Substitutions in a Nanobody Directed at a Fasciclin-like Domain from Bacillaceae

The surface considered here posed a mixed chemical problem. Most of it was oily, built from side chains such as Phe11, Val13, Leu45, Leu46, Ile99 and Val101, yet charged residues (Asp18, Asp33, Lys42) were set among them. A binder therefore had to cover greasy surface without burying a charge unpaired. The target was a secreted and surface protein containing fasciclin-like repeats, from Bacillaceae, possibly one domain of it.

Target sequence: MVETLKGEGPFTVFAPTDEAFNKLLKDLGITADELLARQDLKDILLYHVLPGKVMSGDLKEGMQAQTLAKKNVTISLDPVQVNEANVVTPDVEASNGVIHVIDKVLLPK

The binder was a nanobody, which meets its target mainly through three loops, CDR1 to CDR3. Both chains are numbered sequentially from their first residue.

Starting nanobody, the first template: EVQLVESGGGLVQTGDSLRLSCAASGSTFFIYIMAWFRQAPGKQRELVARVILGLFAHYADFAKVRFTISRDTAKQTVYLQMSSLRPEDTAVYYCAVDDFDGEYWGQGTQVTVSS

This is the structural model for those sequences.
């Protein structure tokens, strides 16, 4: 039986490390509370999420992928990057998709 | 529609540990924030901890040392490990999640820490 919900997942998440998140806070000169109070927080978080399960083996040099924030990220290879962020741990399985751990927070352009 | 079920609360003594669980079901979208809040009698609800994008944890100052939030992404379950509990930690603890479509709250689980 095909549920009507199958078209809404799986998802791919580019998840920054704690160090990456703390570096963003330092670069912006703000606290975690200030970042979490931003009007655009949800857009920033959705910029880290792709529809569909995109494994590291599916990535292509120069690939454009539209995020749930409705803006694209650009994939590079050698090394594997999403925009300027390096993928440090790819293919972490999750209940409804896959997580790629990245070393920099992605900011919508 | 997301349904949240908290468990693990109870009556404990000062210095004890408890582990709270919150299971999320029914979401058709990615849940990008899972969090614990608490509300003591006569006080405003306050953040305890949250997990962002499944990996990044952010804690309120009072929780940074004694509490640990974690998420089992395979089960859509978030945990709050509480140690060195104190009477001032007595509160109803609420699970909350954000997905693409909205914010959802559980009914809460009571934690009571006696002297």

Structures and outcomes alike were computed: each verdict reflects how a structure prediction model scored the interface, not a laboratory assay.

Trial 1 tested F29L + I52K + L55V, the first in CDR1 and the others in CDR2. With these substitutions made, the binder was predicted to bind the target far worse. In the template, Ile52 packed against target Leu45 and Leu55 against target Ala15 and Val101, while Phe29 only grazed Phe11. For the variant the model found no placement it could trust, so no new contacts can be read. Placing the charge of Lys52 near an oily leucine may have contributed, but the three changes were not separated. The template was unchanged.

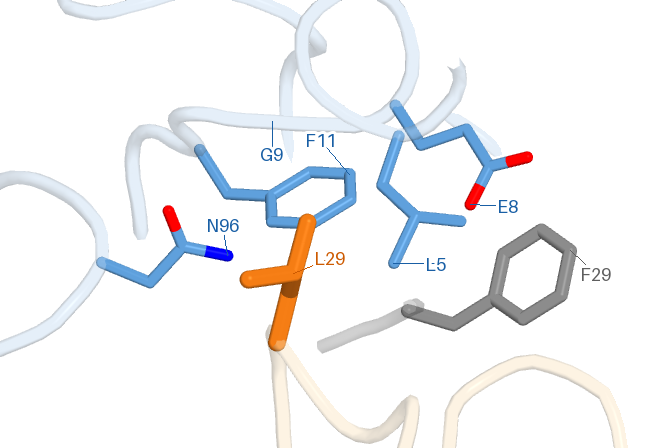
Close-up of F29L, laid onto the earlier design's pose, with the old side chain gray, the new one orange and target residues Leu5, Glu8, Gly9, Phe11 and Asn96 blue. In every panel, a dashed line is a polar contact in that particular model; only those that persist from model to model count as bonds in the text.

Trial 2 tested G54Y + A57R, both in CDR2. Per the model, the pair probably enhanced recognition of the target, and by a large margin. Gly54 had made no steady contact, whereas Tyr54 packed on target Val13 and Ile99 and hydrogen-bonded to Asn96. Ala57 had hardly met Asp18; Arg57 formed a salt bridge with it, plus a hydrogen bond from its backbone. An aromatic ring on oily surface and a positive charge beside a negative one both plausibly helped, in unknown shares. Both substitutions entered the template.

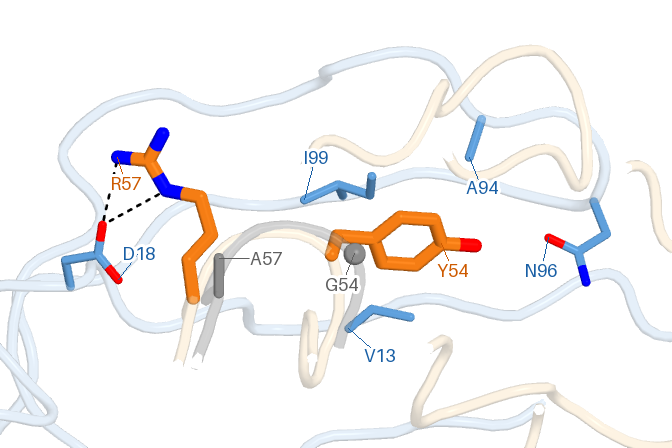
Close-up of G54Y and A57R with target residues Val13, Asp18, Ala94, Asn96 and Ile99.

Trial 3 tested I52V + Y54G in CDR2. With these made, predicted binding was likely to be much poorer. Val52 kept its packing on target Leu45 but lost Leu36, and Gly54 gave up every steady contact that Tyr54 had made with Val13, Ile99 and Asn96. The loss of side-chain bulk at both positions probably mattered, though the trial could not apportion the damage. The template kept Ile52 and Tyr54.

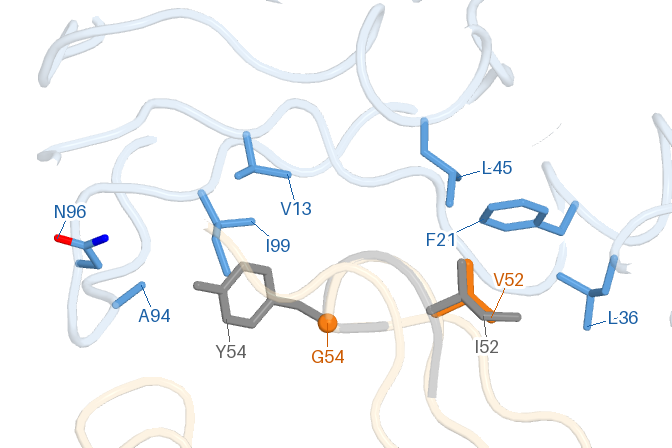
Close-up of I52V and Y54G with target residues Val13, Phe21, Leu36, Leu45, Ala94, Asn96 and Ile99.

Trial 4 tested F100Y, in CDR3. Computed against the template, the outcome was positive for binding. The residue's own contacts did not change: before and after, its backbone hydrogen-bonded to target Lys42 and its ring packed on Leu46 and Leu68. Elsewhere, Phe29 came to pack on Phe11. The added hydroxyl may simply have suited a rim where oily and charged residues meet, but the contacts do not establish this. Tyr100 entered the template.

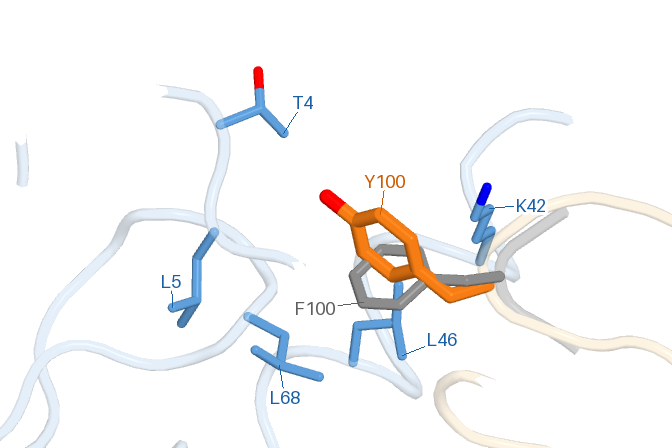
Close-up of F100Y with target residues Thr4, Leu5, Lys42, Leu46 and Leu68.

Trial 5 tested F56M, in CDR2. The substitution appeared inconsequential for predicted binding. Phe56 had packed on target Asp18 and Phe21; Met56 kept Phe21 and exchanged Asp18 for Pro16. Both side chains are large and nonpolar, which probably explains why one could stand in for the other. The contacts of Phe29 with Phe11 and of Tyr100 with Leu68 disappeared at no evident cost. The template retained Phe56.

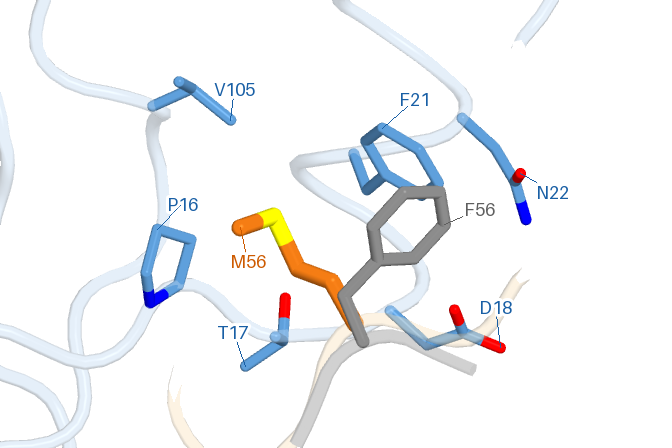
Close-up of F56M with target residues Pro16, Thr17, Asp18, Phe21, Asn22 and Val105.

Trial 6 tested R50M + H58A in CDR2. Computationally, the binder carrying both compared very unfavorably with the template. Met50 gained packing on target Leu36, which Arg50 had only brushed. His58, however, had packed on Ala32 and Leu36 and hydrogen-bonded to Asp33, and Ala58 kept only a faint touch on Leu36. Leaving Asp33 without its polar partner was a plausible cause, although R50M was not tested alone. Neither change was kept.

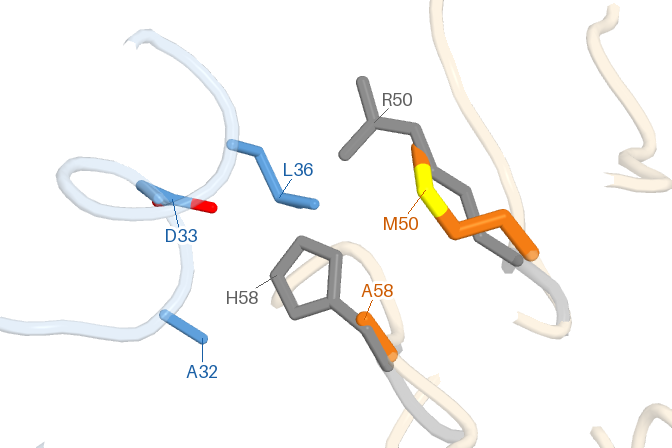
Close-up of H58A and R50M with target residues Ala32, Asp33 and Leu36.

Trial 7 tested Y32W + Y54W, in CDR1 and CDR2. With both made, the binder was predicted to bind the target far worse. Trp32 still packed on target Lys42, Leu45 and Leu46, and Trp54 on Val13 and Ile99, but the hydrogen bond from position 54 to Asn96 was gone. Ile33 also lost Leu45. With so much packing preserved, the contacts explain the size of the fall only partly; the bulkier rings may have fitted less well. Both tyrosines stayed in the template.

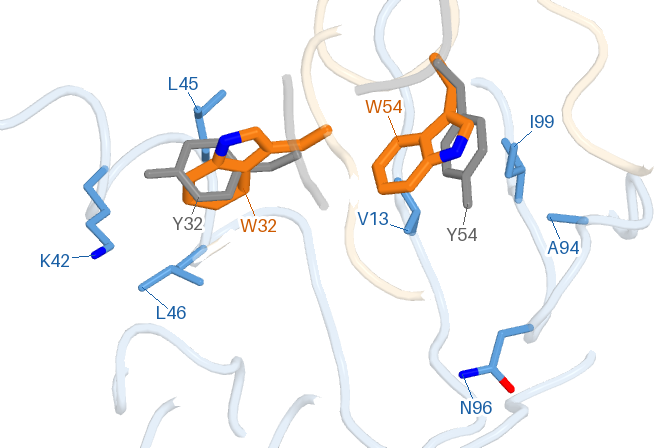
Close-up of Y32W and Y54W with target residues Val13, Lys42, Leu45, Leu46, Ala94, Asn96 and Ile99.

Trial 8 tested F29A + I52Y + Y54G, across CDR1 and CDR2. Per the model, the set probably impaired recognition of the target severely. Phe29 had packed on target Leu5, Lys6 and Phe11, and Ala29 held nothing steadily. Tyr52 preserved the packing on Leu36 and Leu45, while Gly54 lost all that Tyr54 had contributed. Two large side chains were thus removed from oily surface, a likely but unapportioned cause. The template was unchanged.

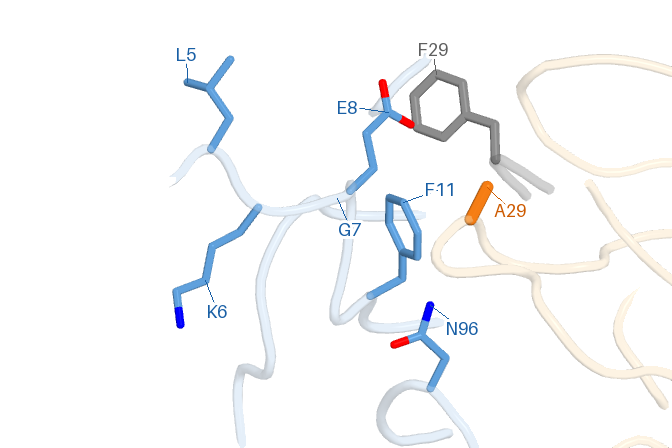
Close-up of F29A with target residues Leu5, Lys6, Gly7, Glu8, Phe11 and Asn96.

Trial 9 tested Y54V, in CDR2. With this single substitution, predicted binding was likely to be much poorer. Tyr54 had packed on target Val13 and Ile99 and hydrogen-bonded to Asn96; Val54 kept Ile99, picked up Ala15, and lost the rest. Valine is nonpolar but small and has no ring, so it probably covered too little of this patch. Because nothing else was altered, the loss can be assigned to position 54. Tyr54 remained.

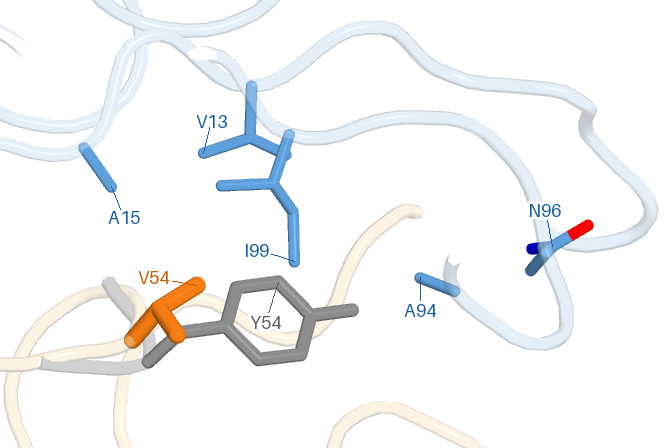
Close-up of Y54V with target residues Val13, Ala15, Ala94, Asn96 and Ile99.

Trial 10 tested Y32W, in CDR1. Computed against the template, the outcome was negative for binding. Tyrosine and tryptophan packed on the same target residues, Lys42, Leu45 and Leu46, so the listed contacts do not account for the drop. The larger ring may have been harder to accommodate. On its own, then, this change was predicted to be harmful, which suggests that it contributed to the result of Trial 7. Tyr32 remained.

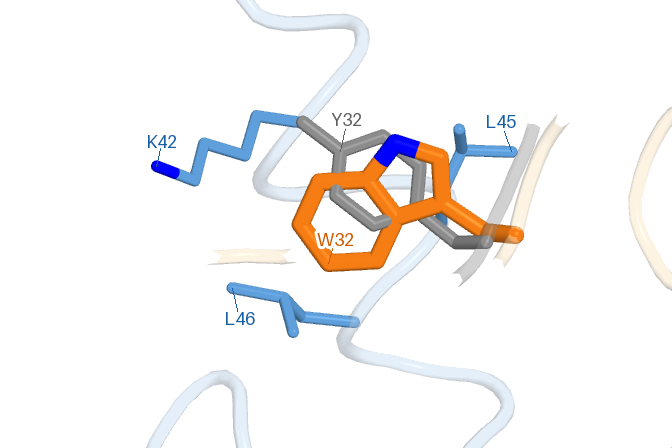
Close-up of Y32W with target residues Lys42, Leu45 and Leu46.

Trial 11 tested L55I + Y100F, in CDR2 and CDR3. The pair appeared detrimental to predicted binding. Ile55 kept the packing of Leu55 on target Ala15 and Val101 and added Thr17, while Phe100 matched the contacts of Tyr100 with Lys42, Leu46 and Leu68. The contacts therefore offer no explanation. Since F100Y had been predicted to help, losing the hydroxyl again was a reasonable suspect; L55I remained unresolved. Neither was adopted.

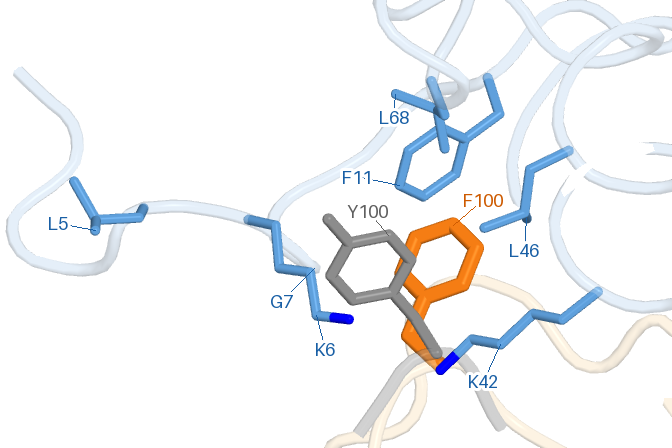
Close-up of Y100F with target residues Leu5, Lys6, Gly7, Phe11, Lys42, Leu46 and Leu68.

Trial 12 tested I52Y + Y54G in CDR2. Computationally, the binder carrying both compared very unfavorably with the template. Ile52 had packed on target Leu36 and Leu45, and Tyr54 on Val13 and Ile99 with a hydrogen bond to Asn96. The model could not place the variant reliably, so its replacement contacts are unknown. Loss of the ring at position 54 probably weighed heavily, in line with Trial 9, while the part played by Tyr52 stayed open. The template was unchanged.

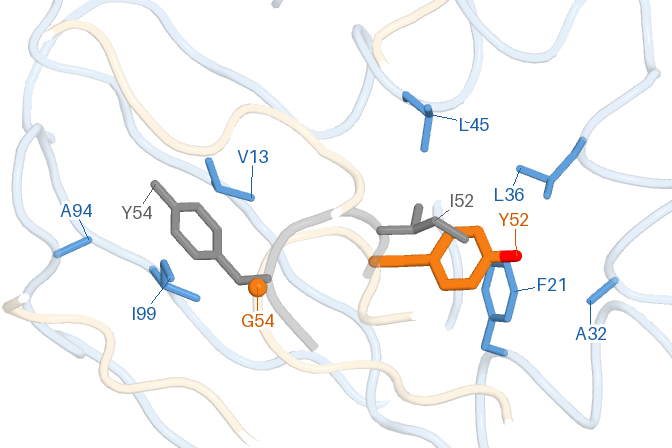
Close-up of I52Y and Y54G with target residues Val13, Phe21, Ala32, Leu36, Leu45, Ala94 and Ile99.

Trial 13 tested Y32F, in CDR1. With this substitution made, the binder was predicted to bind the target worse. Phe32 still packed on target Leu45 and Leu46 but no longer on Lys42. The two side chains differ only by a hydroxyl, so that polar group probably suited the neighborhood of the charged lysine. Tyr32 remained.

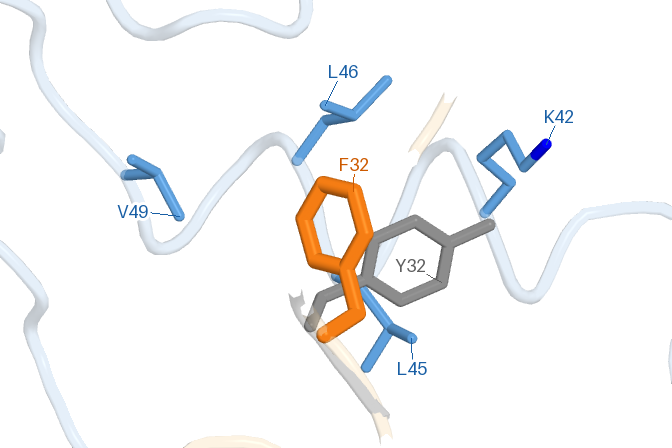
Close-up of Y32F with target residues Lys42, Leu45, Leu46 and Val49.

Trial 14 tested F30L + I33S + F56H, two changes in CDR1 and one in CDR2. Per the model, the set probably impaired recognition of the target. Leu30 kept target Phe11 and Val49 but lost Val13; Ser33 lost the packing of Ile33 on Leu45; His56 held Phe21 and gained a hydrogen bond to Asp18. Small, polar serine was a poor match for an oily leucine, a likely but unisolated factor. None of the three was kept.

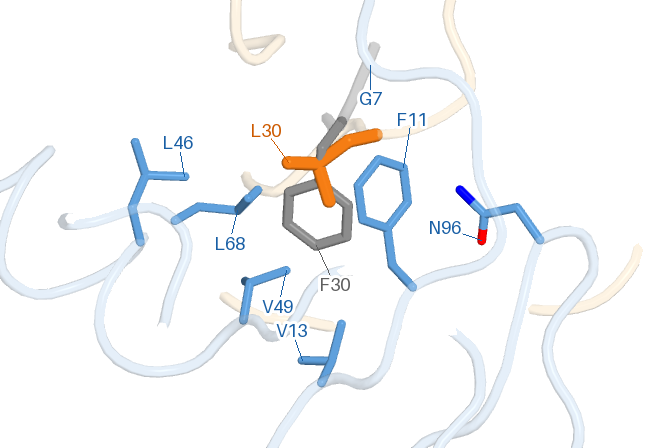
Close-up of F30L with target residues Gly7, Phe11, Val13, Leu46, Val49, Leu68 and Asn96.

Trial 15 tested Y54M + L55D + F56I in CDR2. With these made, predicted binding was likely to be much poorer. Met54 kept only target Ile99 from the contacts of Tyr54. Asp55 replaced packing on Ala15 and Val101 with a negative charge close to that of Asp18. Ile56 packed on Pro16 and Phe21. Repulsion between like charges probably contributed, alongside the loss at position 54. The template was unchanged.

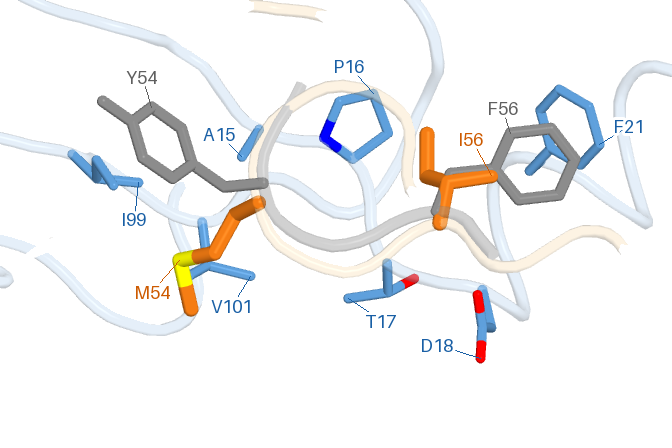
Close-up of F56I and Y54M with target residues Ala15, Pro16, Thr17, Asp18, Phe21, Ile99 and Val101.

Trial 16 tested L55N, in CDR2. Computed against the template, the outcome was strongly negative for binding. Leu55 had packed on target Ala15 and Val101; Asn55 merely skimmed Ala15, Pro16 and Asp18, and the salt bridge between Arg57 and Asp18 was lost as well. A polar amide was probably ill suited to this nonpolar spot. Leu55 remained.

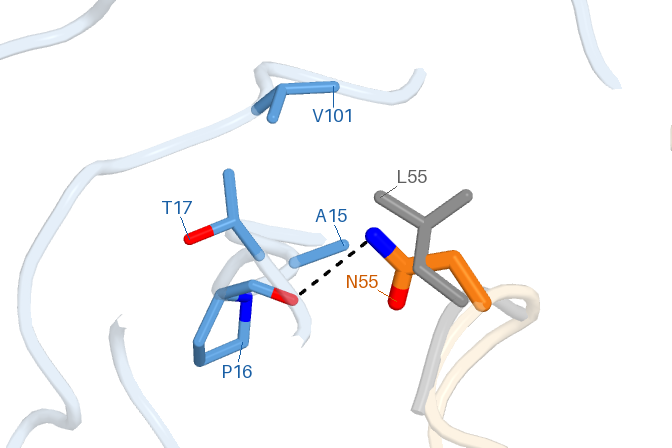
Close-up of L55N with target residues Ala15, Pro16, Thr17 and Val101.

Trial 17 tested I52L + L55F + F56M in CDR2. The set appeared beneficial to predicted binding. Leu52 kept target Leu36 and Leu45 and added Phe21. Phe55 extended the packing on Ala15 and Val101 to Pro16, Thr17 and Ile99, and Met56 packed on Pro16 and Phe21. Tyr54 lost its hydrogen bond to Asn96 but gained Ala15. Greater nonpolar coverage probably helped. As F56M alone had been neutral, the gain more likely came from the other two or from the combination. All three entered the template.

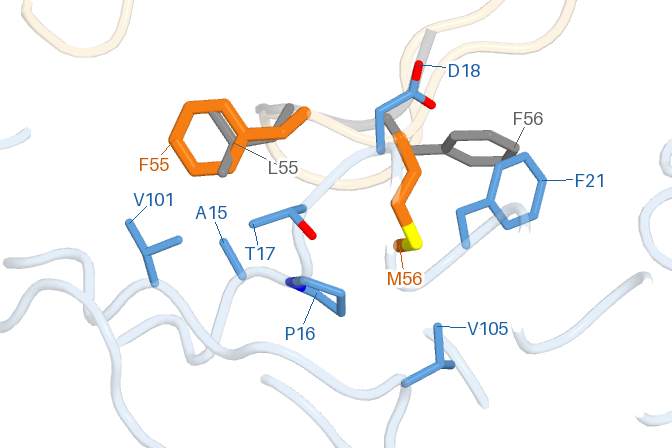
Close-up of L55F and F56M with target residues Ala15, Pro16, Thr17, Asp18, Phe21, Val101 and Val105.

Trial 18 tested L52Q + L53I in CDR2. Computationally, the binder carrying both compared very unfavorably with the template. Leu52 had packed on target Phe21, Leu36 and Leu45, and Leu53 on Leu45 and His48. No trustworthy placement emerged for the variant. Polar glutamine amid oily residues was the likelier culprit, but L53I was not tested separately. Both leucines remained.

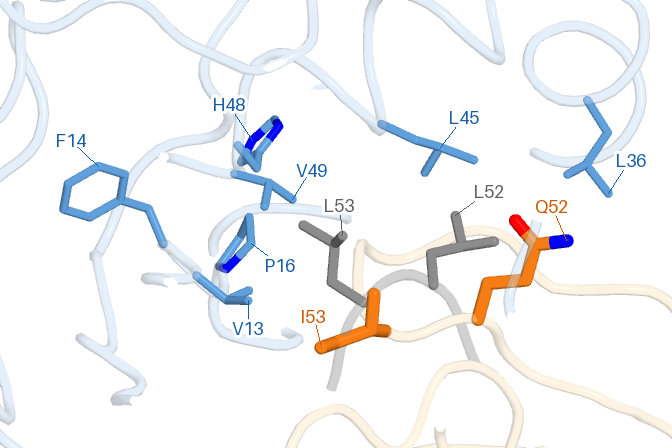
Close-up of L53I and L52Q with target residues Val13, Phe14, Pro16, Leu36, Leu45, His48 and Val49.

The best design overall was thus the template from Trial 17, carrying I52L, G54Y, L55F, F56M, A57R and F100Y. It was predicted to bind far better than the starting nanobody, with a confidently modelled interface.

Final sequence: EVQLVESGGGLVQTGDSLRLSCAASGSTFFIYIMAWFRQAPGKQRELVARVLLYFMRHYADFAKVRFTISRDTAKQTVYLQMSSLRPEDTAVYYCAVDDYDGEYWGQGTQVTVSS

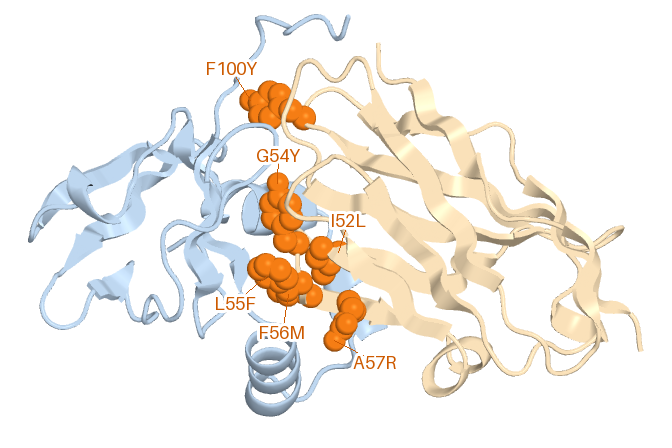
The whole final complex, with the target pale blue, the binder pale orange and the side chains that differ from the start shown as orange spheres.

Taken together, the predictions favored a binder that meets this target chiefly through CDR2. Position 54 called for tyrosine: valine alone was predicted to be far worse, and glycine, tryptophan and methionine appeared only in losing combinations. Its hydrogen bond to Asn96 seemed dispensable, since the best design lacked it. Position 55 called for a large nonpolar side chain, leucine or, in the best combination, phenylalanine; asparagine was strongly disfavored, and aspartate near Asp18 is best avoided. Position 52 appeared to want leucine or isoleucine, and position 56 accepted phenylalanine or methionine.

Charged and polar partners were worth placing precisely. Arg57 paired with Asp18 and His58 with Asp33, although neither contribution was isolated. Tyr32 was preferred over both phenylalanine and tryptophan beside Lys42, Leu45 and Leu46, and Tyr100 was favored over phenylalanine. Phe30, Ile33 and Leu53 supplied further nonpolar cover and are prudently kept, though their replacements were tested only in groups. The packing of Phe29 on Phe11 came and went, and was absent from the best design. What the predictions most favored avoiding was a polar or charged side chain facing the oily patches, or a small one where Tyr54 sits.